The target was a stress-response A/B barrel domain-containing protein from Actinomycetes.

Target sequence: MIRNVVMGRVRPGAEAALEDGLAGIAALDLPGMLANHVGRDAGLRAGGWDFAITNDWTDGAAYQAYDVDPEHNVHRASVVEACEQVARVQFEIPG

Starting minibinder sequence: QREEIYDFIMEIVARARRRFAGKSAEERAEAREKLLRHLRVYMRFMGLADVFTEAELREMLATI

This is the structural model for those sequences.
Amino acid sequence: MIRNVVMGRVRPGAEAALEDGLAGIAALDLPGMLANHVGRDAGLRAGGWDFAITNDWTDGAAYQAYDVDPEHNVHRASVVEACEQVARVQFEIPG
Amino acid sequence: QREEIYDFIMEIVARARRRFAGKSAEERAEAREKLLRHLRVYMRFMGLADVFTEAELREMLATI
Repeated sequence: MIRNVVMGRVRPGAEAALEDGLAGIAALDLPGMLANHVGRDAGLRAGGWDFAITNDWTDGAAYQAYDVDPEHNVHRASVVEACEQVARVQFEIPG
Repeated sequence: QREEIYDFIMEIVARARRRFAGKSAEERAEAREKLLRHLRVYMRFMGLADVFTEAELREMLATI
């Protein structure tokens, strides 16, 4: 299985645009998607990032189809445009 | 290029039409406006801002 993690820091004043984009990501239901979570930093530690997206995929091919999916890409653009910084990692998990 | 981008957009439209089938006129109008905002951001991001006008994009979305 592949776990995809995206986190970002929202540009001051772009919080509503971020919410709009994240809602689009959260609503996606695509082949091979095993889990899809979007959340704000819980405030447990200072200096962190503002939000995270995590989703789990049956394999690398399912993740690659997600990466190029038209619906994902248009919502991703709104998320990224609202951010000062974005970080990404995709890693293998036992499954 | 223009035909490929049209097909890309119309796949999104087809999915949105299915998702919003049976929703109220207000819900569908809101979906069209949200999708238009996201498409305009996407097109700018991809260097494709001049491929379709806003009016052309609205026309493609009108069937949602």

All structures and effects on binding were computed rather than measured, with each outcome reflecting how a structure prediction model judged the interface.

## Variant 1: V41A

The V41A replacement, in the binder's second helix, ranked lower than the starting design, which remained the baseline. Val41 had rested against target Ala77 and Glu81, whereas the alanine variant could not be placed reliably on the target. The shorter side chain probably left that patch underfilled.

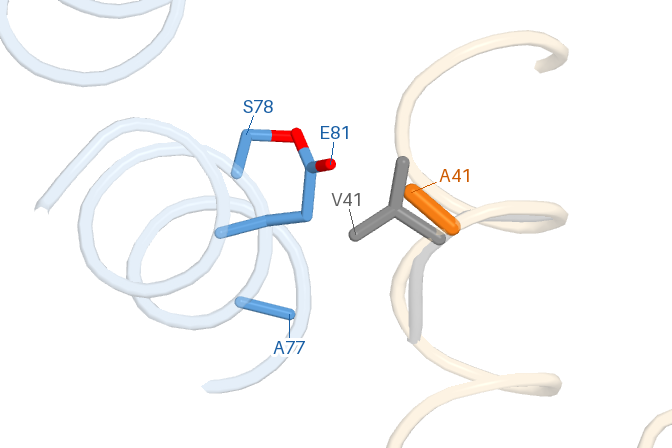
V41A is overlaid on the baseline pose near target Ala77, Ser78 and Glu81, with the old side chain in gray, the new one in orange and target residues in blue. These views use one predicted model apiece and draw its polar contacts as dashes; only those that persist from model to model count as bonds in the text.

## Variant 2: I12T

In the first helix, I12T was disfavored by the calculation. Binder Ile12 had covered target Pro70, Glu71 and Val74, and no dependable binding geometry emerged with threonine. A smaller, more polar side chain appeared ill suited to the nonpolar surfaces of proline and valine.

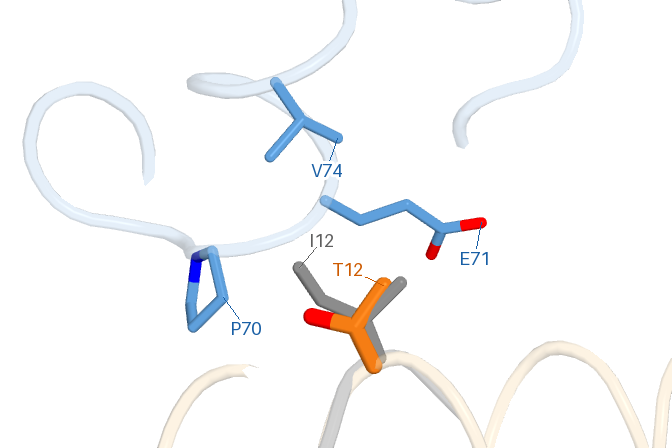
I12T is overlaid on the baseline pose beside target Pro70, Glu71 and Val74.

## Variant 3: K34H

K34H, in the second helix, ranked higher and became the baseline. Binder Lys34 had simply leaned on target Asp20; histidine kept that contact and added hydrogen bonds to target Asp20 and His75. Its ring can both donate and accept hydrogen bonds, which may explain the gain.

Nearby, binder His38 switched a hydrogen bond from target His75 to Ser78. Binder Val41 shifted from target Ala77 to Ser78, while binder Phe45 picked up Ala77.

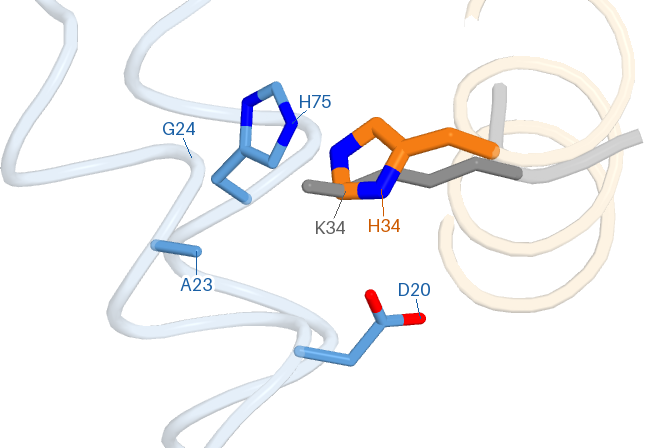
K34H is shown with target Asp20, Ala23, Gly24 and His75.

## Variant 4: R37N

The calculation strongly disfavored R37N in the second helix. Binder Arg37 had formed a salt bridge with target Asp20, and the modelled complex became uncertain with asparagine. This neutral, much shorter residue probably could neither pair with the charge nor reach far enough to compensate through packing.

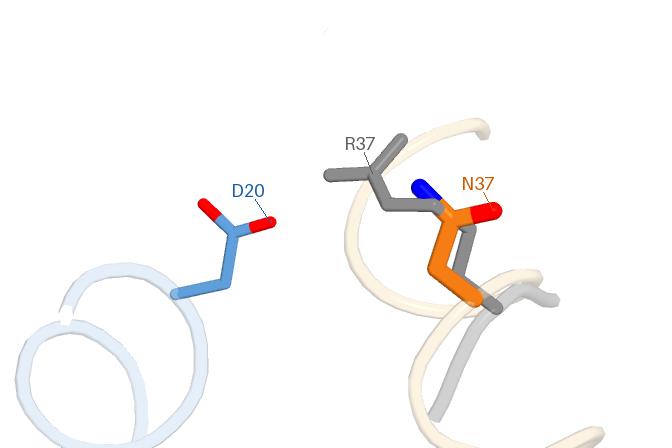
R37N is shown with target Asp20.

## Variant 5: R19F

R19F, in the first helix, ranked below the baseline. It removed the salt bridge between binder Arg19 and target Glu71, and the variant had no well-defined placement. An uncharged aromatic ring was presumably a poor partner for the carboxylate.

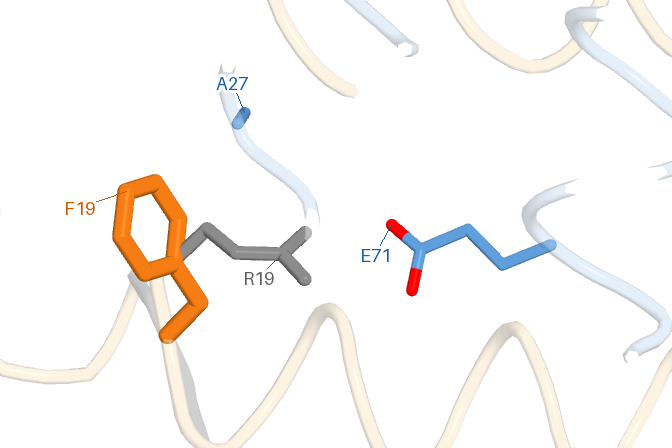
R19F is overlaid on the baseline pose near target Ala27 and Glu71.

## Variant 6: R44N

The second-helix replacement R44N was disfavored. In this baseline, binder Arg44 made a salt bridge with target Glu81. Asparagine lacked the charge and length to reproduce it, a plausible cause of the decline, although the variant's structure was too uncertain to assign new contacts.

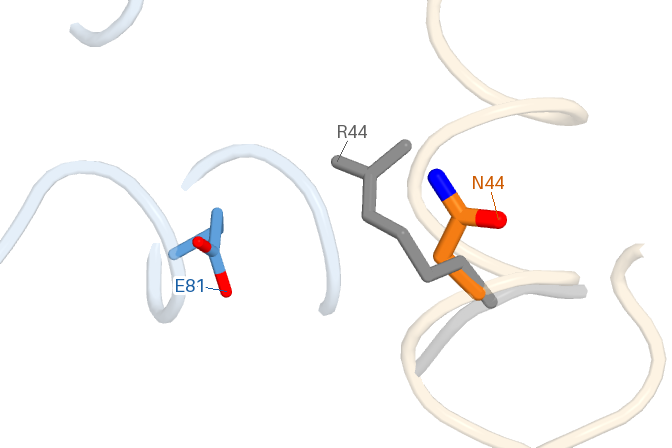
R44N is shown with target Glu81.

## Variant 7: R44I

At the same position, R44I also ranked lower. Isoleucine could not form the salt bridge to target Glu81, and again no reliable complex was predicted. With both a polar and a nonpolar substitute disfavored, arginine's charge or reach seemed to matter in this baseline.

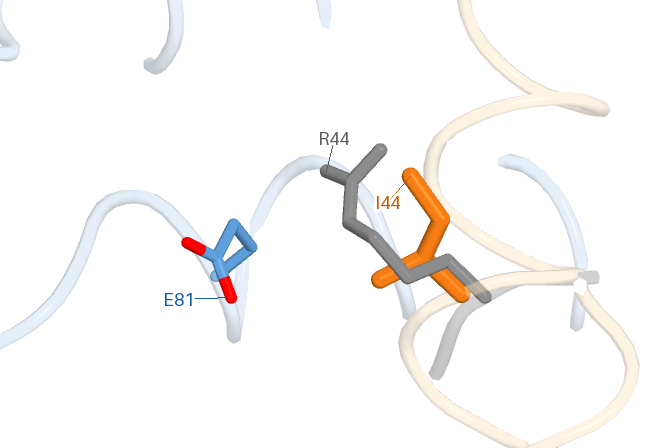
R44I is shown with target Glu81.

## Variant 8: V41H

V41H ranked far below the baseline. Binder Val41 had been lying against target Ser78 and Glu81, but with histidine the binder's position was unresolved. The larger, polar ring may have fitted poorly in a space suited to a compact hydrocarbon side chain.

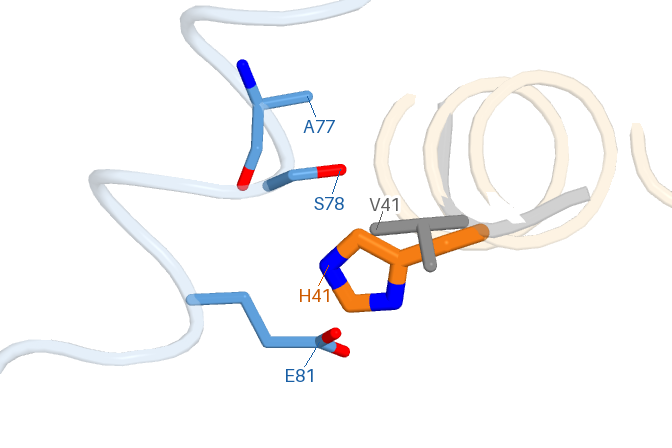
V41H is overlaid on the baseline pose beside target Ala77, Ser78 and Glu81.

## Variant 9: A16L

A16L, in the first helix, was strongly favored by the calculation and joined K34H in the baseline. Binder Ala16 had made no consistent target contact, and Leu16 only grazed target Glu71. Neighboring binder Arg15 gained packing against that glutamate. Binder His34 gained a hydrogen bond to the backbone of target Asp20, but lost its packing there and its hydrogen bond to target His75.

These contacts did not readily explain so large a gain. Leucine may have steadied the binder's helices or helped position its Arg15.

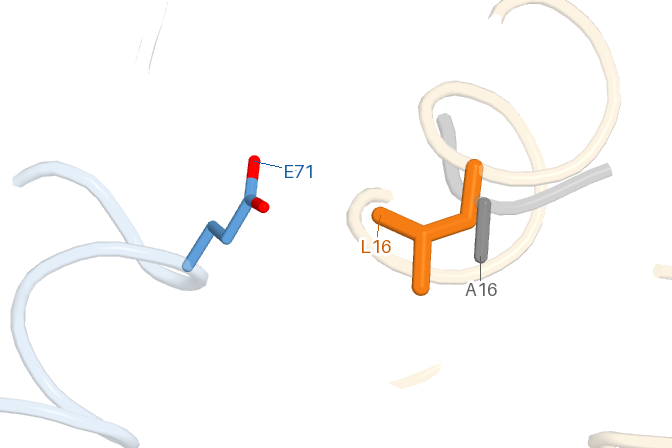
A16L is shown with target Glu71.

## Variant 10: R15K

The first-helix replacement R15K ranked far lower than the new baseline. Like binder Arg15, lysine formed salt bridges with target Asp69 and Glu71, but it no longer packed against Glu71. Positive charge alone therefore appeared insufficient. Arginine's broad, flat guanidinium group may have fitted these acidic residues better than lysine's small amino tip.

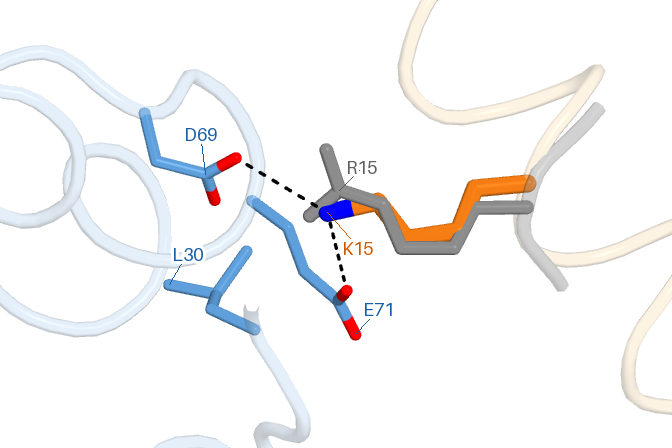
R15K is shown with target Leu30, Asp69 and Glu71.

## Variant 11: H38N

H38N, in the second helix, ranked higher and was carried forward with K34H and A16L. Like binder His38, asparagine hydrogen-bonded to target Ser78 and the Asp20 backbone, and lay against Asp20 and His75. It gave up the hydrogen bond to the Asp20 side chain and the packing against Ser78, while gaining a hydrogen bond to target His75.

Elsewhere, binder His34 gained packing against target Asp20 and Ala23 but lost its bond to the Asp20 side chain. Binder Leu39 met target Val74, binder Val41 left target Ser78, and a close approach of like charges between binder Glu11 and target Asp69 disappeared. The smaller amide may have let the helices settle more comfortably while preserving polar contacts.

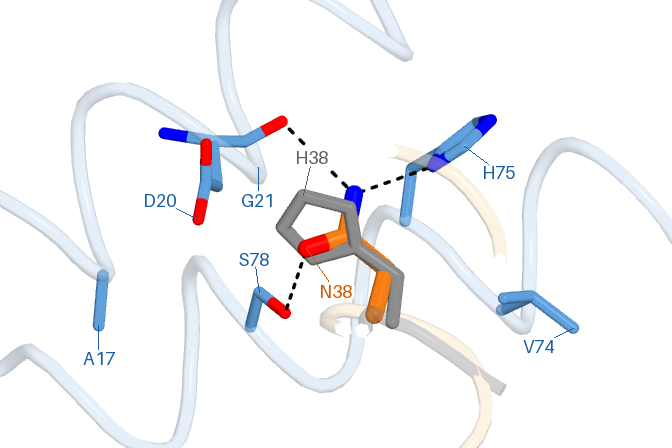
H38N is shown with target Asp20, His75, Ser78 and their neighbors.

## Variant 12: R15Y

R15Y was strongly disfavored. Binder Arg15 had paired with target Asp69 and Glu71, whereas the tyrosine variant yielded no trustworthy arrangement of the two proteins. Together with the lysine result, this suggested that the site needed both the charge and the shape of arginine.

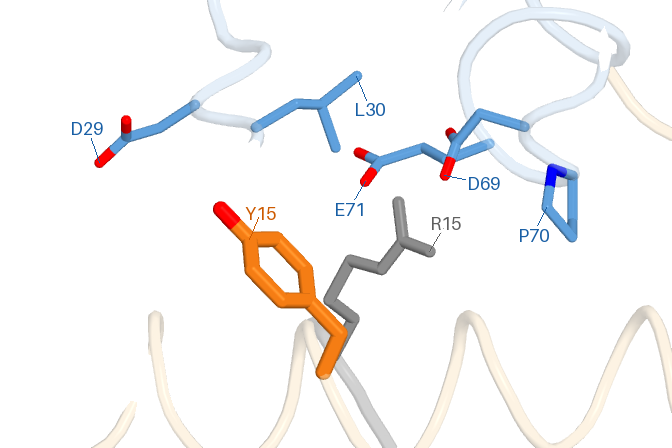
R15Y is overlaid on the baseline pose near target Asp29, Leu30, Asp69, Pro70 and Glu71.

## Variant 13: F45Y

In the second helix, F45Y ranked about level with the baseline and was not retained. Binder Phe45 had contacted target Val80, while tyrosine lay against target Ala77 instead. Exchanging one small nonpolar partner for another apparently made little difference.

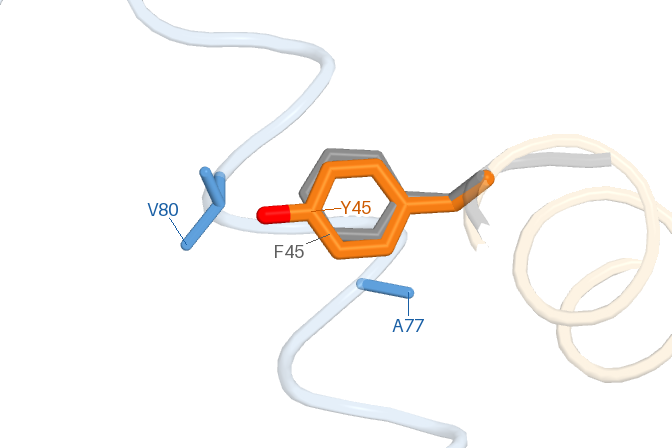
F45Y is shown with target Ala77 and Val80.

## Variant 14: F8V

F8V, in the first helix, left the ranking essentially unchanged, and the baseline kept Phe8. Its ring had covered target Pro70 and Val74, whereas valine only brushed Pro70. That packing seemed dispensable, perhaps because binder Ile12 covered the same residues.

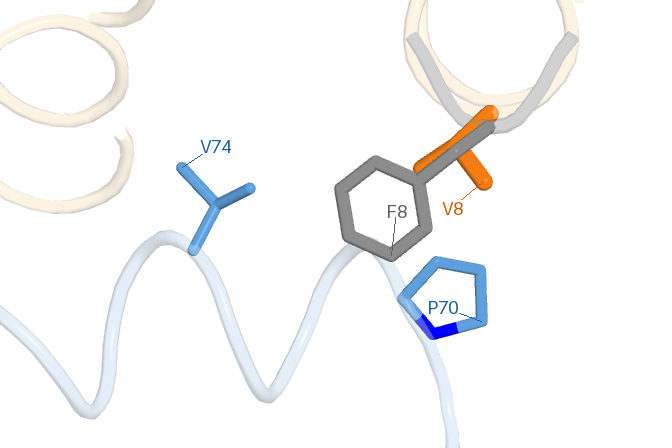
F8V is shown with target Pro70 and Val74.

## Variant 15: H34Q

The calculation disfavored H34Q. Glutamine still touched target Asp20, but lacked binder His34's hydrogen bond to that residue's backbone and its contact with target Ala23. Packing was also lost between binder Asn38 and target His75, and between binder Phe45 and target Val80. A rigid ring may have organized this region better than the flexible chains of glutamine or lysine.

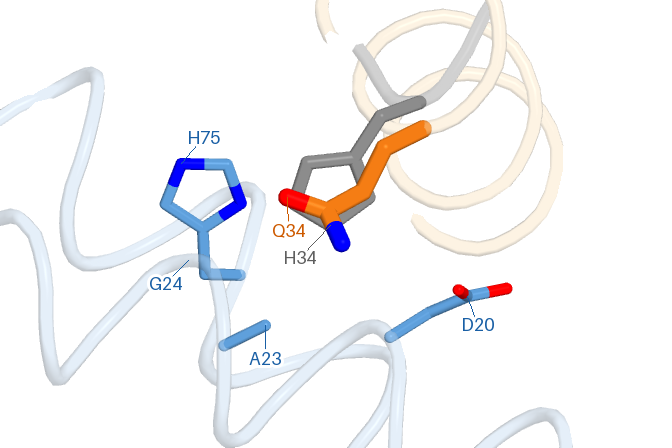
H34Q is shown with target Asp20, Ala23, Gly24 and His75.

## Variant 16: V41L

V41L ranked lower than the baseline. Leucine preserved binder Val41's contacts with target Ala77 and Glu81 and added Ser78, but binder Phe45 lost touch with target Val80. The extra bulk may have disturbed neighboring packing. Alongside the alanine and histidine results, this pointed to a narrow size preference.

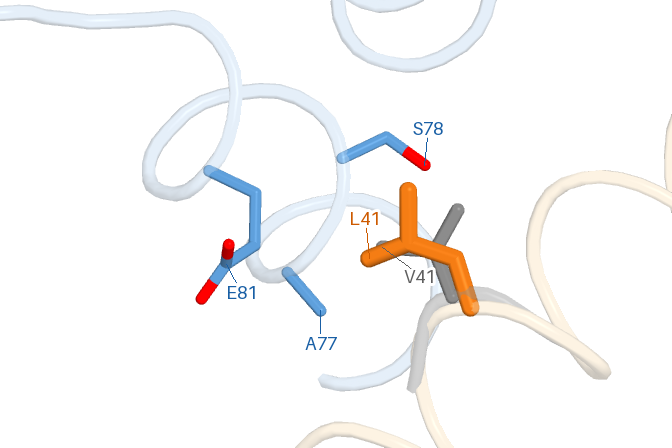
V41L is shown with target Ala77, Ser78 and Glu81.

## Variant 17: R37Y

R37Y ranked about the same as the baseline and was not adopted. Tyrosine gave up binder Arg37's salt bridge to target Asp20, but still lay against that residue and also reached target Ala17.

Binder Leu16 gained packing against target Glu71, and binder Arg19 gained a hydrogen bond to the target Ala27 backbone. Meanwhile, binder Ile12 lost contact with target Pro70 and Val74, and binder His34 moved its hydrogen bond from the backbone of target Asp20 to its side chain. Gains and losses may have cancelled. Unlike asparagine in an earlier baseline, tyrosine was perhaps large enough to compensate for the missing charge.

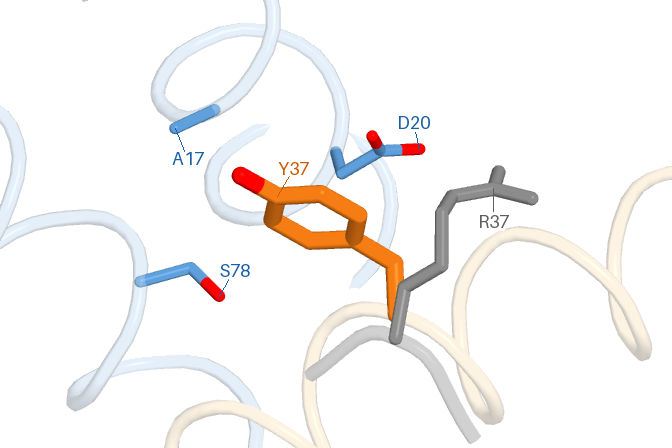
R37Y is shown with target Ala17, Asp20 and Ser78.

## Final design and target preferences

The best design combined A16L, K34H and H38N. It ranked far higher than the starting design, and its interface was predicted with confidence.

Final sequence: QREEIYDFIMEIVARLRRRFAGKSAEERAEAREHLLRNLRVYMRFMGLADVFTEAELREMLATI

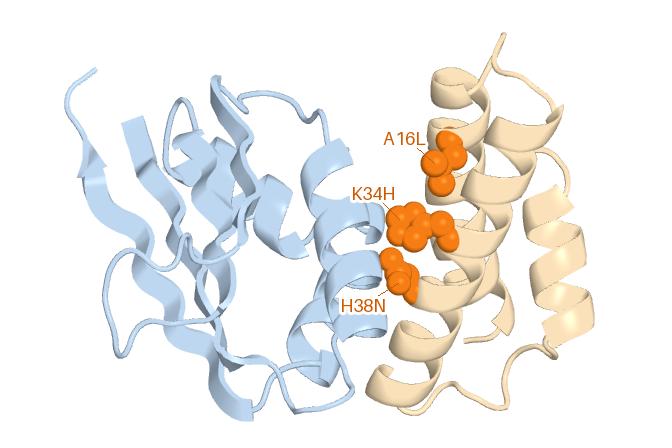
The final complex is shown with the target in pale blue, the binder in pale orange and the side chains that differ from the start as orange spheres.

On the binder's first helix, the predictions favored Arg15 facing target Asp69 and Glu71, Arg19 facing target Glu71, and nonpolar Ile12 over target Pro70 and Val74. Leucine was strongly preferred to alanine at binder position 16, despite little direct contact.

On the second helix, they favored compact hydrogen-bonding residues, His34 and Asn38, against the target surface formed by Asp20, Ala23, His75 and Ser78. Binder position 37 accepted a long or bulky side chain, arginine or tyrosine, beside target Asp20. Valine was the best residue tried at position 41, and Arg44 was preferred where tested, although its salt bridge was not among the final contacts. Binder Leu39 and Tyr42 completed the packing around target Val74 but were never varied, while position 8 tolerated valine and position 45 tolerated tyrosine.

The predictions argued against replacing binder Arg15, even with lysine, and against the neutral residues tried at positions 19 and 44. They also disfavored short polar side chains at positions 12 and 37, flexible ones at position 34, and either shrinking or enlarging Val41.